# Mutational analysis of a minibinder against a bacterial FMN reductase-like protein

The target was a bacterial NADPH-dependent FMN reductase-like domain-containing protein.

Target sequence: MILGILGSASKDSITRVALLAVRDRLVAAGESFDLVDLAVEYRELHDVEQYDDPDPVSQTWALRRRVAAAAAVVLATPVYHGSFSGLLKNAVDHLLGDAFAGRPVGLVANGGGPRSGGGACDQLRSVVRALGGWSAPTHLAITGADFIDSRPSRFTSERMDALVNELRTFATASRTGFTTECPATG

Starting minibinder sequence: MDKESKTALARIVLFFLQRPELSKEEQEKIAKQAYKKKGITDEKEIKELLKETKYYYEFFKEQ

Here is the predicted structure of the unmutated complex.
Amino acid sequence: MILGILGSASKDSITRVALLAVRDRLVAAGESFDLVDLAVEYRELHDVEQYDDPDPVSQTWALRRRVAAAAAVVLATPVYHGSFSGLLKNAVDHLLGDAFAGRPVGLVANGGGPRSGGGACDQLRSVVRALGGWSAPTHLAITGADFIDSRPSRFTSERMDALVNELRTFATASRTGFTTECPATG
Amino acid sequence: MDKESKTALARIVLFFLQRPELSKEEQEKIAKQAYKKKGITDEKEIKELLKETKYYYEFFKEQ
């Protein structure tokens, strides 16, 4: 199962179109997909009183369970002020410091120009590292121009395919767990 | 790349990340032996797998 977290407040954003195109590729490859839509869920601010022992009915507890069930994660965000969204930052602030441990994380950012998405993705790589995850080498820095009727261009499609391949390759390690045994002798 | 090669690649990369004391020479030797143990005998395929192994290791190490 792969978890997508959509960090846009707009239900009709290009960020959503891009994440759903990645989802469609993952599903076509045989993966299950769970969508977290921050426009409509997990809107509560992170509460430090919930960090160590969250109430089982809290949004903190519920979000942590959905993340823990995922073998890989995709974070999708609009570019706000040269960075990822506050909605996305608030959501990940609910998580423990090992929330992405052993899991590949894909990054998707929608900006006004091609370079702004890359900057937001680069900032997200630091957040992923702090949560113990491995950011996929391929990220998607996209604009509306990369889509016609919700279908990605050939170039964007090829980058989506590369991202999907990277996520699926390293999600296997998450499913089987880490091993200390040397692969050449074991 | 087929599923068994992907599984081997991921395991090898993650093993190296847990063992930062391994030299590049040790990593290449271990990876080559591991791919051969998994039944991959085509030298061109092993060479491409070694390139990908190094690529992902170097990328994740720098994060």

None of these binders was made or assayed, and all structures and effects on binding are computed predictions.

## 1. Variant Q18I

Q18I left predicted binding about the same as that of the starting design. In binder helix 1, Q18 had only grazed target loop residues F178, T179 and T180, whereas isoleucine packed against F178 and T180. This added nonpolar contact brought no clear benefit, and the starting design remained the incumbent, the best design so far and the parent of the next variant.

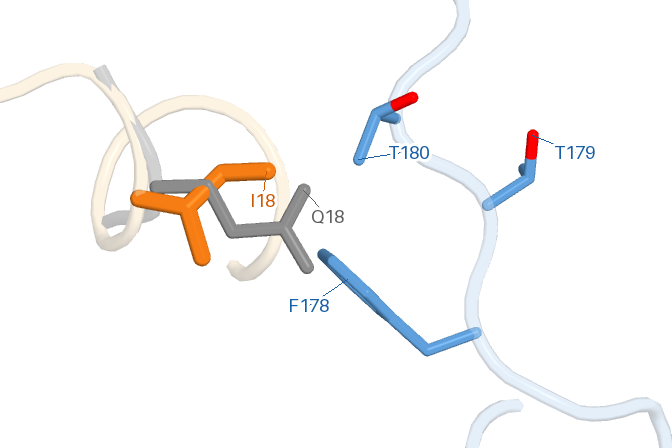
Q18I beside target F178, T179 and T180, with the old side chain in gray, the new one in orange and target residues in blue. Only one of the repeated predictions is pictured each time, with dashes for its possible hydrogen bonds; the text counts only contacts that most of the models share.

## 2. Variant F60W

F60W was predicted to strengthen binding. In binder helix 3, F60 had rested against target W134 and F170. Tryptophan kept those contacts, reached target S135 and P137, and formed a hydrogen bond to the S135 backbone. Its larger ring system and indole NH, a donor that phenylalanine lacks, probably explained the gain. Although binder L14 lost contact with target A173, this variant became the incumbent.

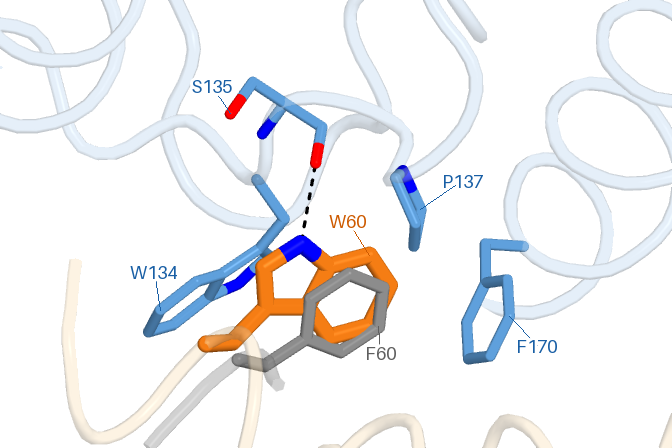
F60W with target W134, S135, P137 and F170.

## 3. Variant R11V/W60F/K61R

R11V/W60F/K61R scored below the incumbent and was discarded. It could not be placed reliably on the target, leaving its contacts unknown. In the incumbent, binder R11 in helix 1 lay against target P183, while K61 in helix 3 had no stable partner. Reverting W60 removed the indole donor and presumably gave back the previous gain. However, the starting design had formed an interface with F60, suggesting that at least one of the other mutations also contributed.

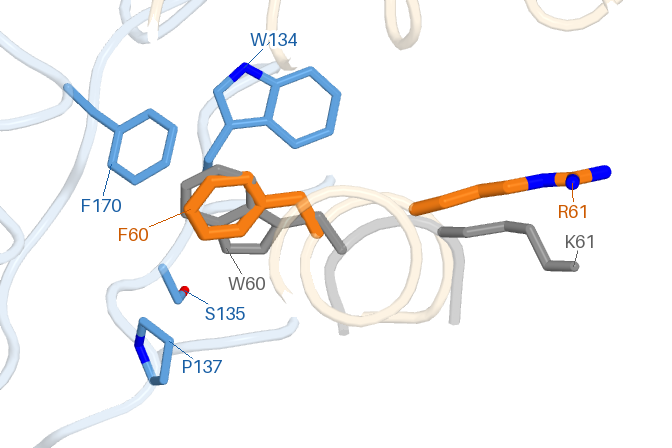
W60F and K61R with target W134, S135, P137 and F170.

## 4. Variant R11H/F15L/Q18Y

With R11H/F15L/Q18Y, all in binder helix 1, the modelled interface improved. Position 11 exchanged its contact with target P183 for packing against A173 and a hydrogen bond to T176. Binder F15 had covered target E181, C182 and P183, whereas the smaller leucine met T180. Tyrosine replaced the glancing contacts of binder Q18 with packing against target W134, F178 and T180.

Elsewhere, binder A34 lost contact with target A184, and binder K37 lost its hydrogen bond to the target T185 backbone. Aromatic packing at position 18 and a compact polar ring at position 11 may have outweighed these losses, but no mutation could be credited individually. All three were carried forward with W60.

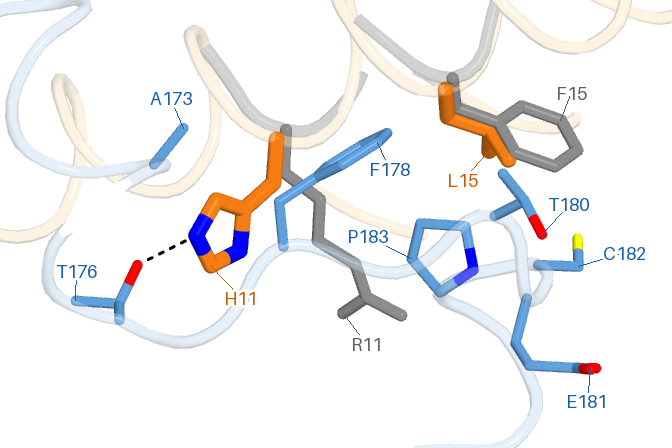
R11H and F15L with target A173, T176, F178 and T180 to P183.

## 5. Variant K6R/I30V/K61I

K6R/I30V/K61I was expected to reduce affinity. In binder helix 1, K6 had hydrogen-bonded to target N165 and packed against T169. Arginine kept the packing but lost the bond, and its positive charge lay near target R168. In binder helix 2, shortening I30 to valine removed a contact with target C182, while position 61 made no lasting contact with either side chain. Lost contacts and charge repulsion were plausible causes, and the incumbent was retained.

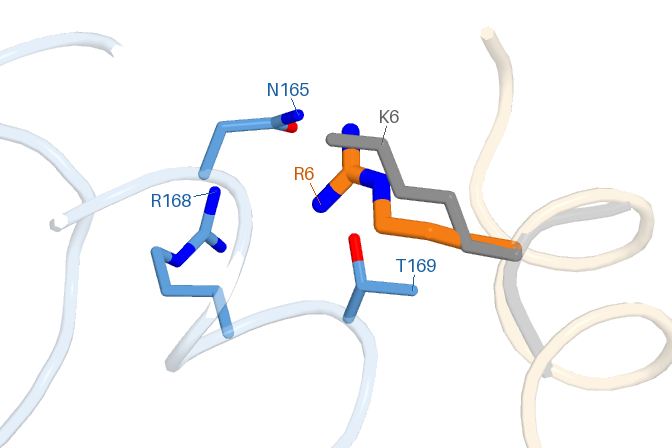
K6R with target N165, R168 and T169.

## 6. Variant L17G/Y56R/W60F

The modelled interaction became much weaker with L17G/Y56R/W60F, and no dependable bound arrangement emerged. Binder L17 in helix 1 had contacted target W134, while Y56 in helix 3 lay against target P137, E166 and F170. Glycine removed a nonpolar side chain and could have loosened the helix, and arginine introduced charge beside a largely hydrophobic patch. W60F also removed the donor to the target S135 backbone. Any of these might have contributed, and none was kept.

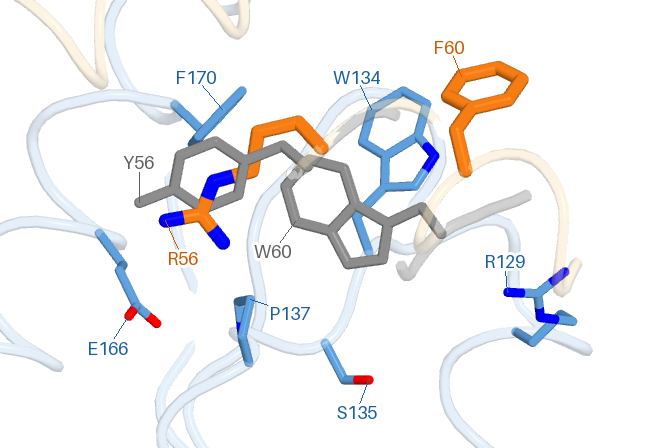
W60F and Y56R, superimposed on the incumbent's pose, with target R129, W134, S135, P137, E166 and F170.

## 7. Variant L14M/Q33R/A34G

L14M/Q33R/A34G was expected to enhance affinity. In binder helix 1, methionine preserved the contacts of L14 with target W134 and F178 and reached F170 in place of A173. Its flexible, sulfur-containing side chain may have fitted better among these aromatic rings.

In binder helix 2, Q33 had packed against target A184, whereas arginine hydrogen-bonded to that residue's backbone. A34G gave up a contact with target P183, and binder R19, in the loop after helix 1, gained packing against target T180. The individual contributions were unresolved, and all three mutations entered the new incumbent.

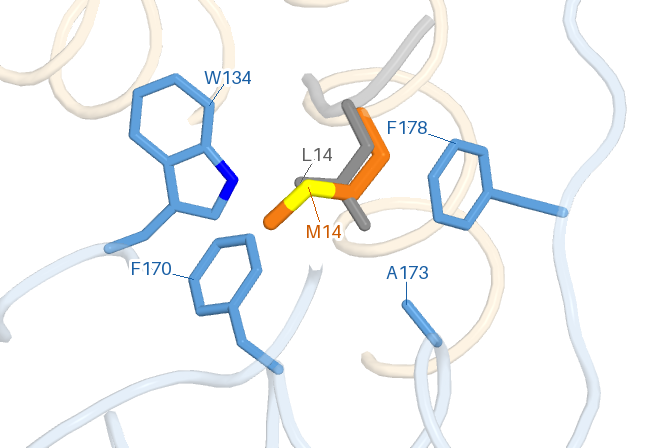
L14M with target W134, F170, A173 and F178.

## 8. Variant T7Q/Y18E/Y55L

T7Q/Y18E/Y55L scored far below the incumbent, with an uncertain binding mode, and was dropped. Binder Y18 had packed against target W134 and F178 and hydrogen-bonded to W134, so glutamate would have put a negative charge where a ring had met aromatic partners. Y55L removed the ring in binder helix 3 that had rested on target P137. Binder T7 had only brushed target T172, making the aromatic losses the likelier, though unproven, explanation.

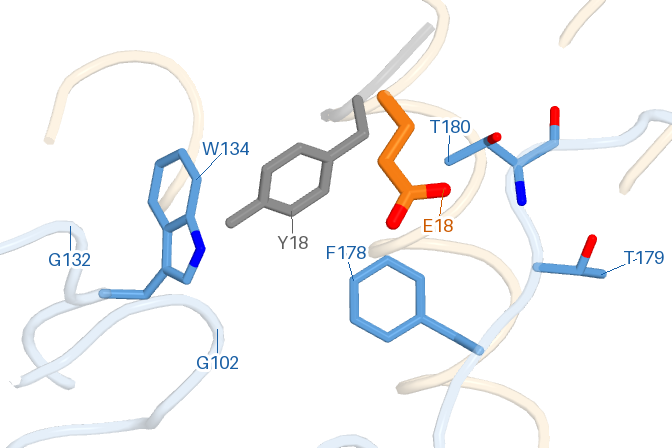
Y18E, superimposed on the incumbent's pose, with target G102, G132, W134 and F178 to T180.

## 9. Variant A10K/L15F/W60L

The modelled interface deteriorated sharply with A10K/L15F/W60L, and no trustworthy complex was obtained. In binder helix 1, A10 had sat against target F170, where a long, charged lysine may have been hard to accommodate. Leucine at binder position 60 could neither bond to the target S135 backbone through its side chain nor match the indole's surface. Binder L15 had contacted target T180 and C182, although phenylalanine had been accommodated there in earlier designs. The incumbent stood.

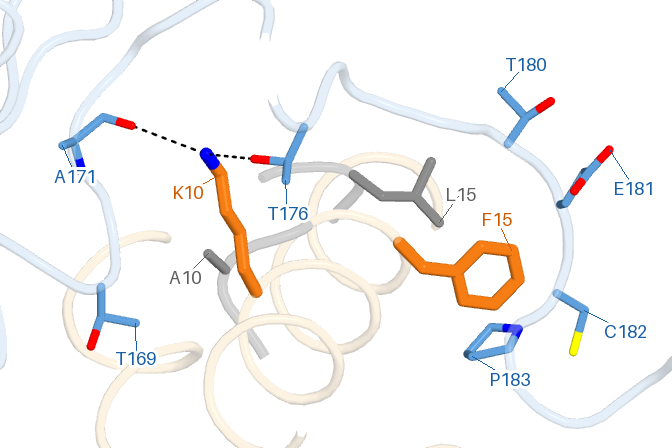
L15F and A10K with target T169, A171, T176 and T180 to P183.

## 10. Variant L17V/R19T/Y56F

L17V/R19T/Y56F was predicted to weaken binding greatly and was not adopted. Its position on the target was unresolved, so only the former contacts offered clues. Valine might have fallen short of target W134, which binder L17 had touched, and threonine might not have reached the target T180 backbone as binder R19 had. Y56F kept the ring that had met target P137, E166 and F170, but the cost of losing its hydroxyl was unknown.

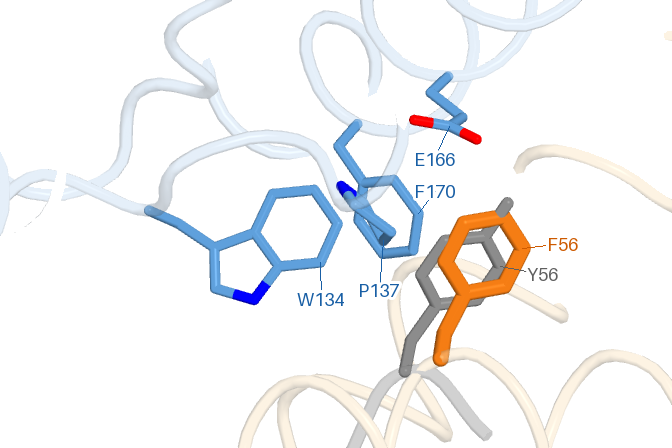
Y56F with target W134, P137, E166 and F170.

## 11. Variant M14V/R19H/F59N

A large reduction in affinity was expected for M14V/R19H/F59N, which had no well-defined bound orientation. Valine is shorter than binder M14 and less suited to a helix, and probably could not span target W134, F170 and F178. Histidine lacked the reach of binder R19 toward target T180, and polar asparagine replaced the F59 ring in binder helix 3 that had covered target P137. These possible costs could not be separated, and the incumbent was unchanged.

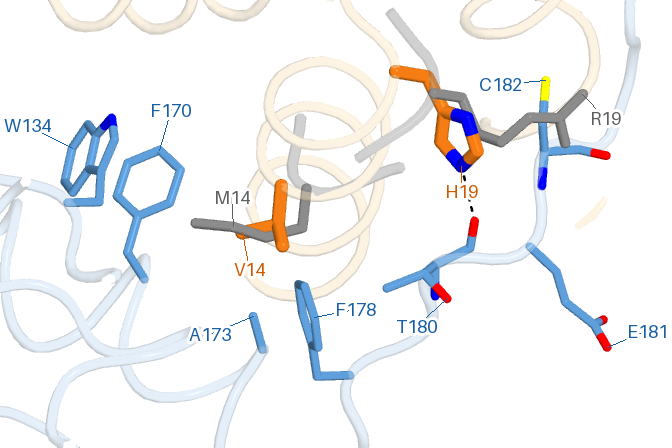
R19H and M14V with target W134, F170, A173, F178 and T180 to C182.

## 12. Variant K6A

K6A scored about level with the incumbent and was not carried forward. Alanine lost the hydrogen bond to target N165 and only skimmed T169 and T172, but it also removed a positive charge near target R168. These effects may have cancelled, or each may have been small. Either way, the N165 bond appeared dispensable, so its loss alone was unlikely to explain variant 5.

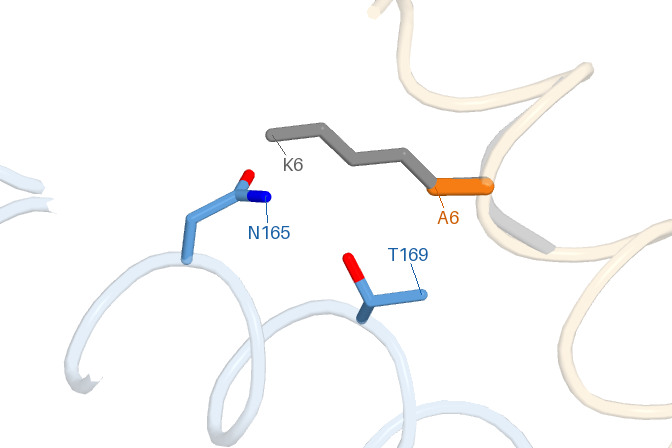
K6A with target N165 and T169.

## 13. Variant T7S

Predicted affinity was essentially unchanged by T7S. Both threonine and serine at this position in binder helix 1 made only marginal contact with target T172, suggesting that the threonine methyl group added little. The incumbent kept T7.

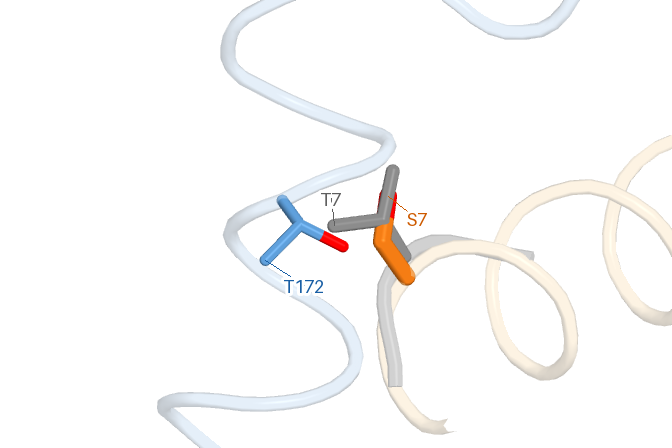
T7S with target T172.

## 14. Variant K6Q/T7A/Y18F

K6Q/T7A/Y18F made the modelled interaction far weaker and was rejected. Binder Q6 kept the hydrogen bond to target N165 and added one to T169, while binder A7 remained at the fringe of target T172. Binder F18 still packed against target F178 but lost both its hydrogen bond and its packing with W134. In addition, binder R19 lost its bond to the target T180 backbone, and binder W60 lost contact with target P137.

Because positions 6 and 7 had tolerated other mutations, the missing tyrosine hydroxyl was the leading suspect. It may have held the ring against target W134, although Y18F was not examined alone.

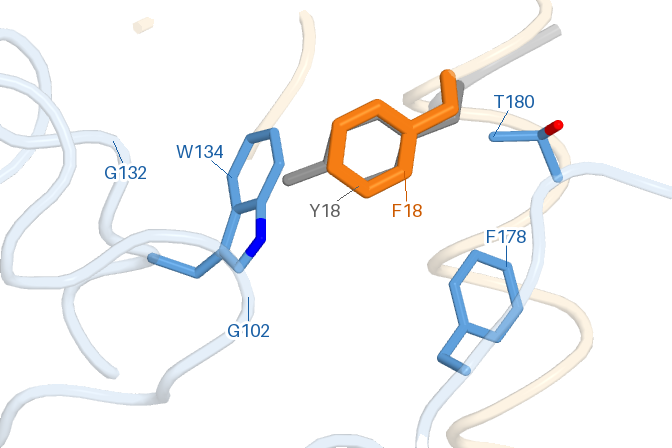
Y18F with target G102, G132, W134, F178 and T180.

## 15. Variant M14L/Y56R/Q63D

M14L/Y56R/Q63D was predicted to weaken binding substantially, and its bound geometry could not be established. Leucine at binder position 14 had supported an interface earlier, though without reaching target F170. Q63, at the binder's C terminus, had contacted target R129, whose charge could in principle suit aspartate. Suspicion therefore fell on Y56R, which removed the ring lying against target P137, E166 and F170, as in variant 6. Neither variant isolated that mutation, and the incumbent was retained.

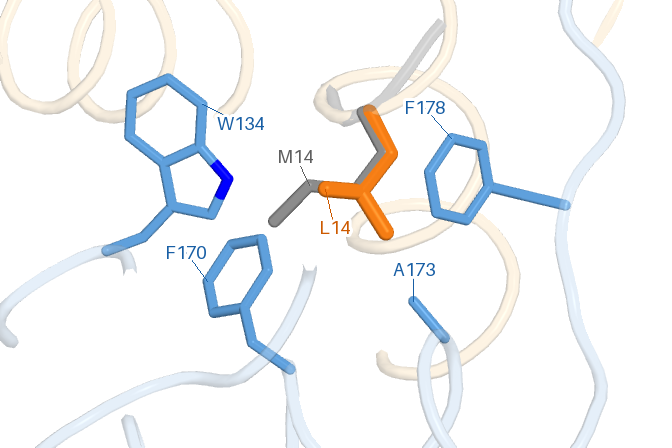
M14L, superimposed on the incumbent's pose, with target W134, F170, A173 and F178.

## Final design and target preferences

Variant 7 was the best overall. It carried R11H/L14M/F15L/Q18Y/Q33R/A34G/F60W, scored far above the starting design and had a confidently predicted interface.

Final sequence: MDKESKTALAHIVMLFLYRPELSKEEQEKIAKRGYKKKGITDEKEIKELLKETKYYYEFWKEQ

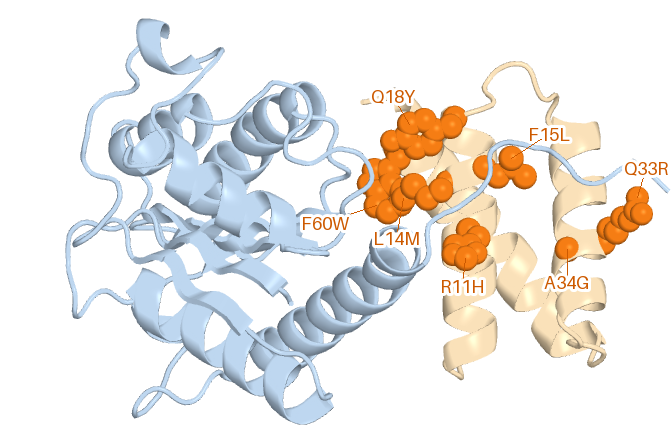
The final complex, with the target in pale blue, the binder in pale orange and side chains that differ from the start as orange spheres.

The predictions favored covering target W134, P137, F170 and F178 with nonpolar and aromatic side chains, some also able to form hydrogen bonds. Tryptophan at binder position 60, bonded to the target S135 backbone, was the only gain shown by a single mutation. Combined mutations supported tyrosine at binder position 18, flexible methionine at 14, a small residue at 10, leucine at 17 and aromatic rings at 55, 56 and 59.

Along the target's C-terminal stretch, the favored binder used H11 to hydrogen-bond to target T176 and the G177 backbone, and R19 and R33 to reach the target backbone at T180 and A184. Binder L15, L22 and I30 supplied aliphatic packing around target C182, while binder positions 6 and 7 tolerated smaller side chains.

The predictions disfavored combinations that placed charge at binder positions 10, 18 or 56, removed the Y18 hydroxyl, replaced W60, or shortened the side chains at 14, 17, 19 or 30.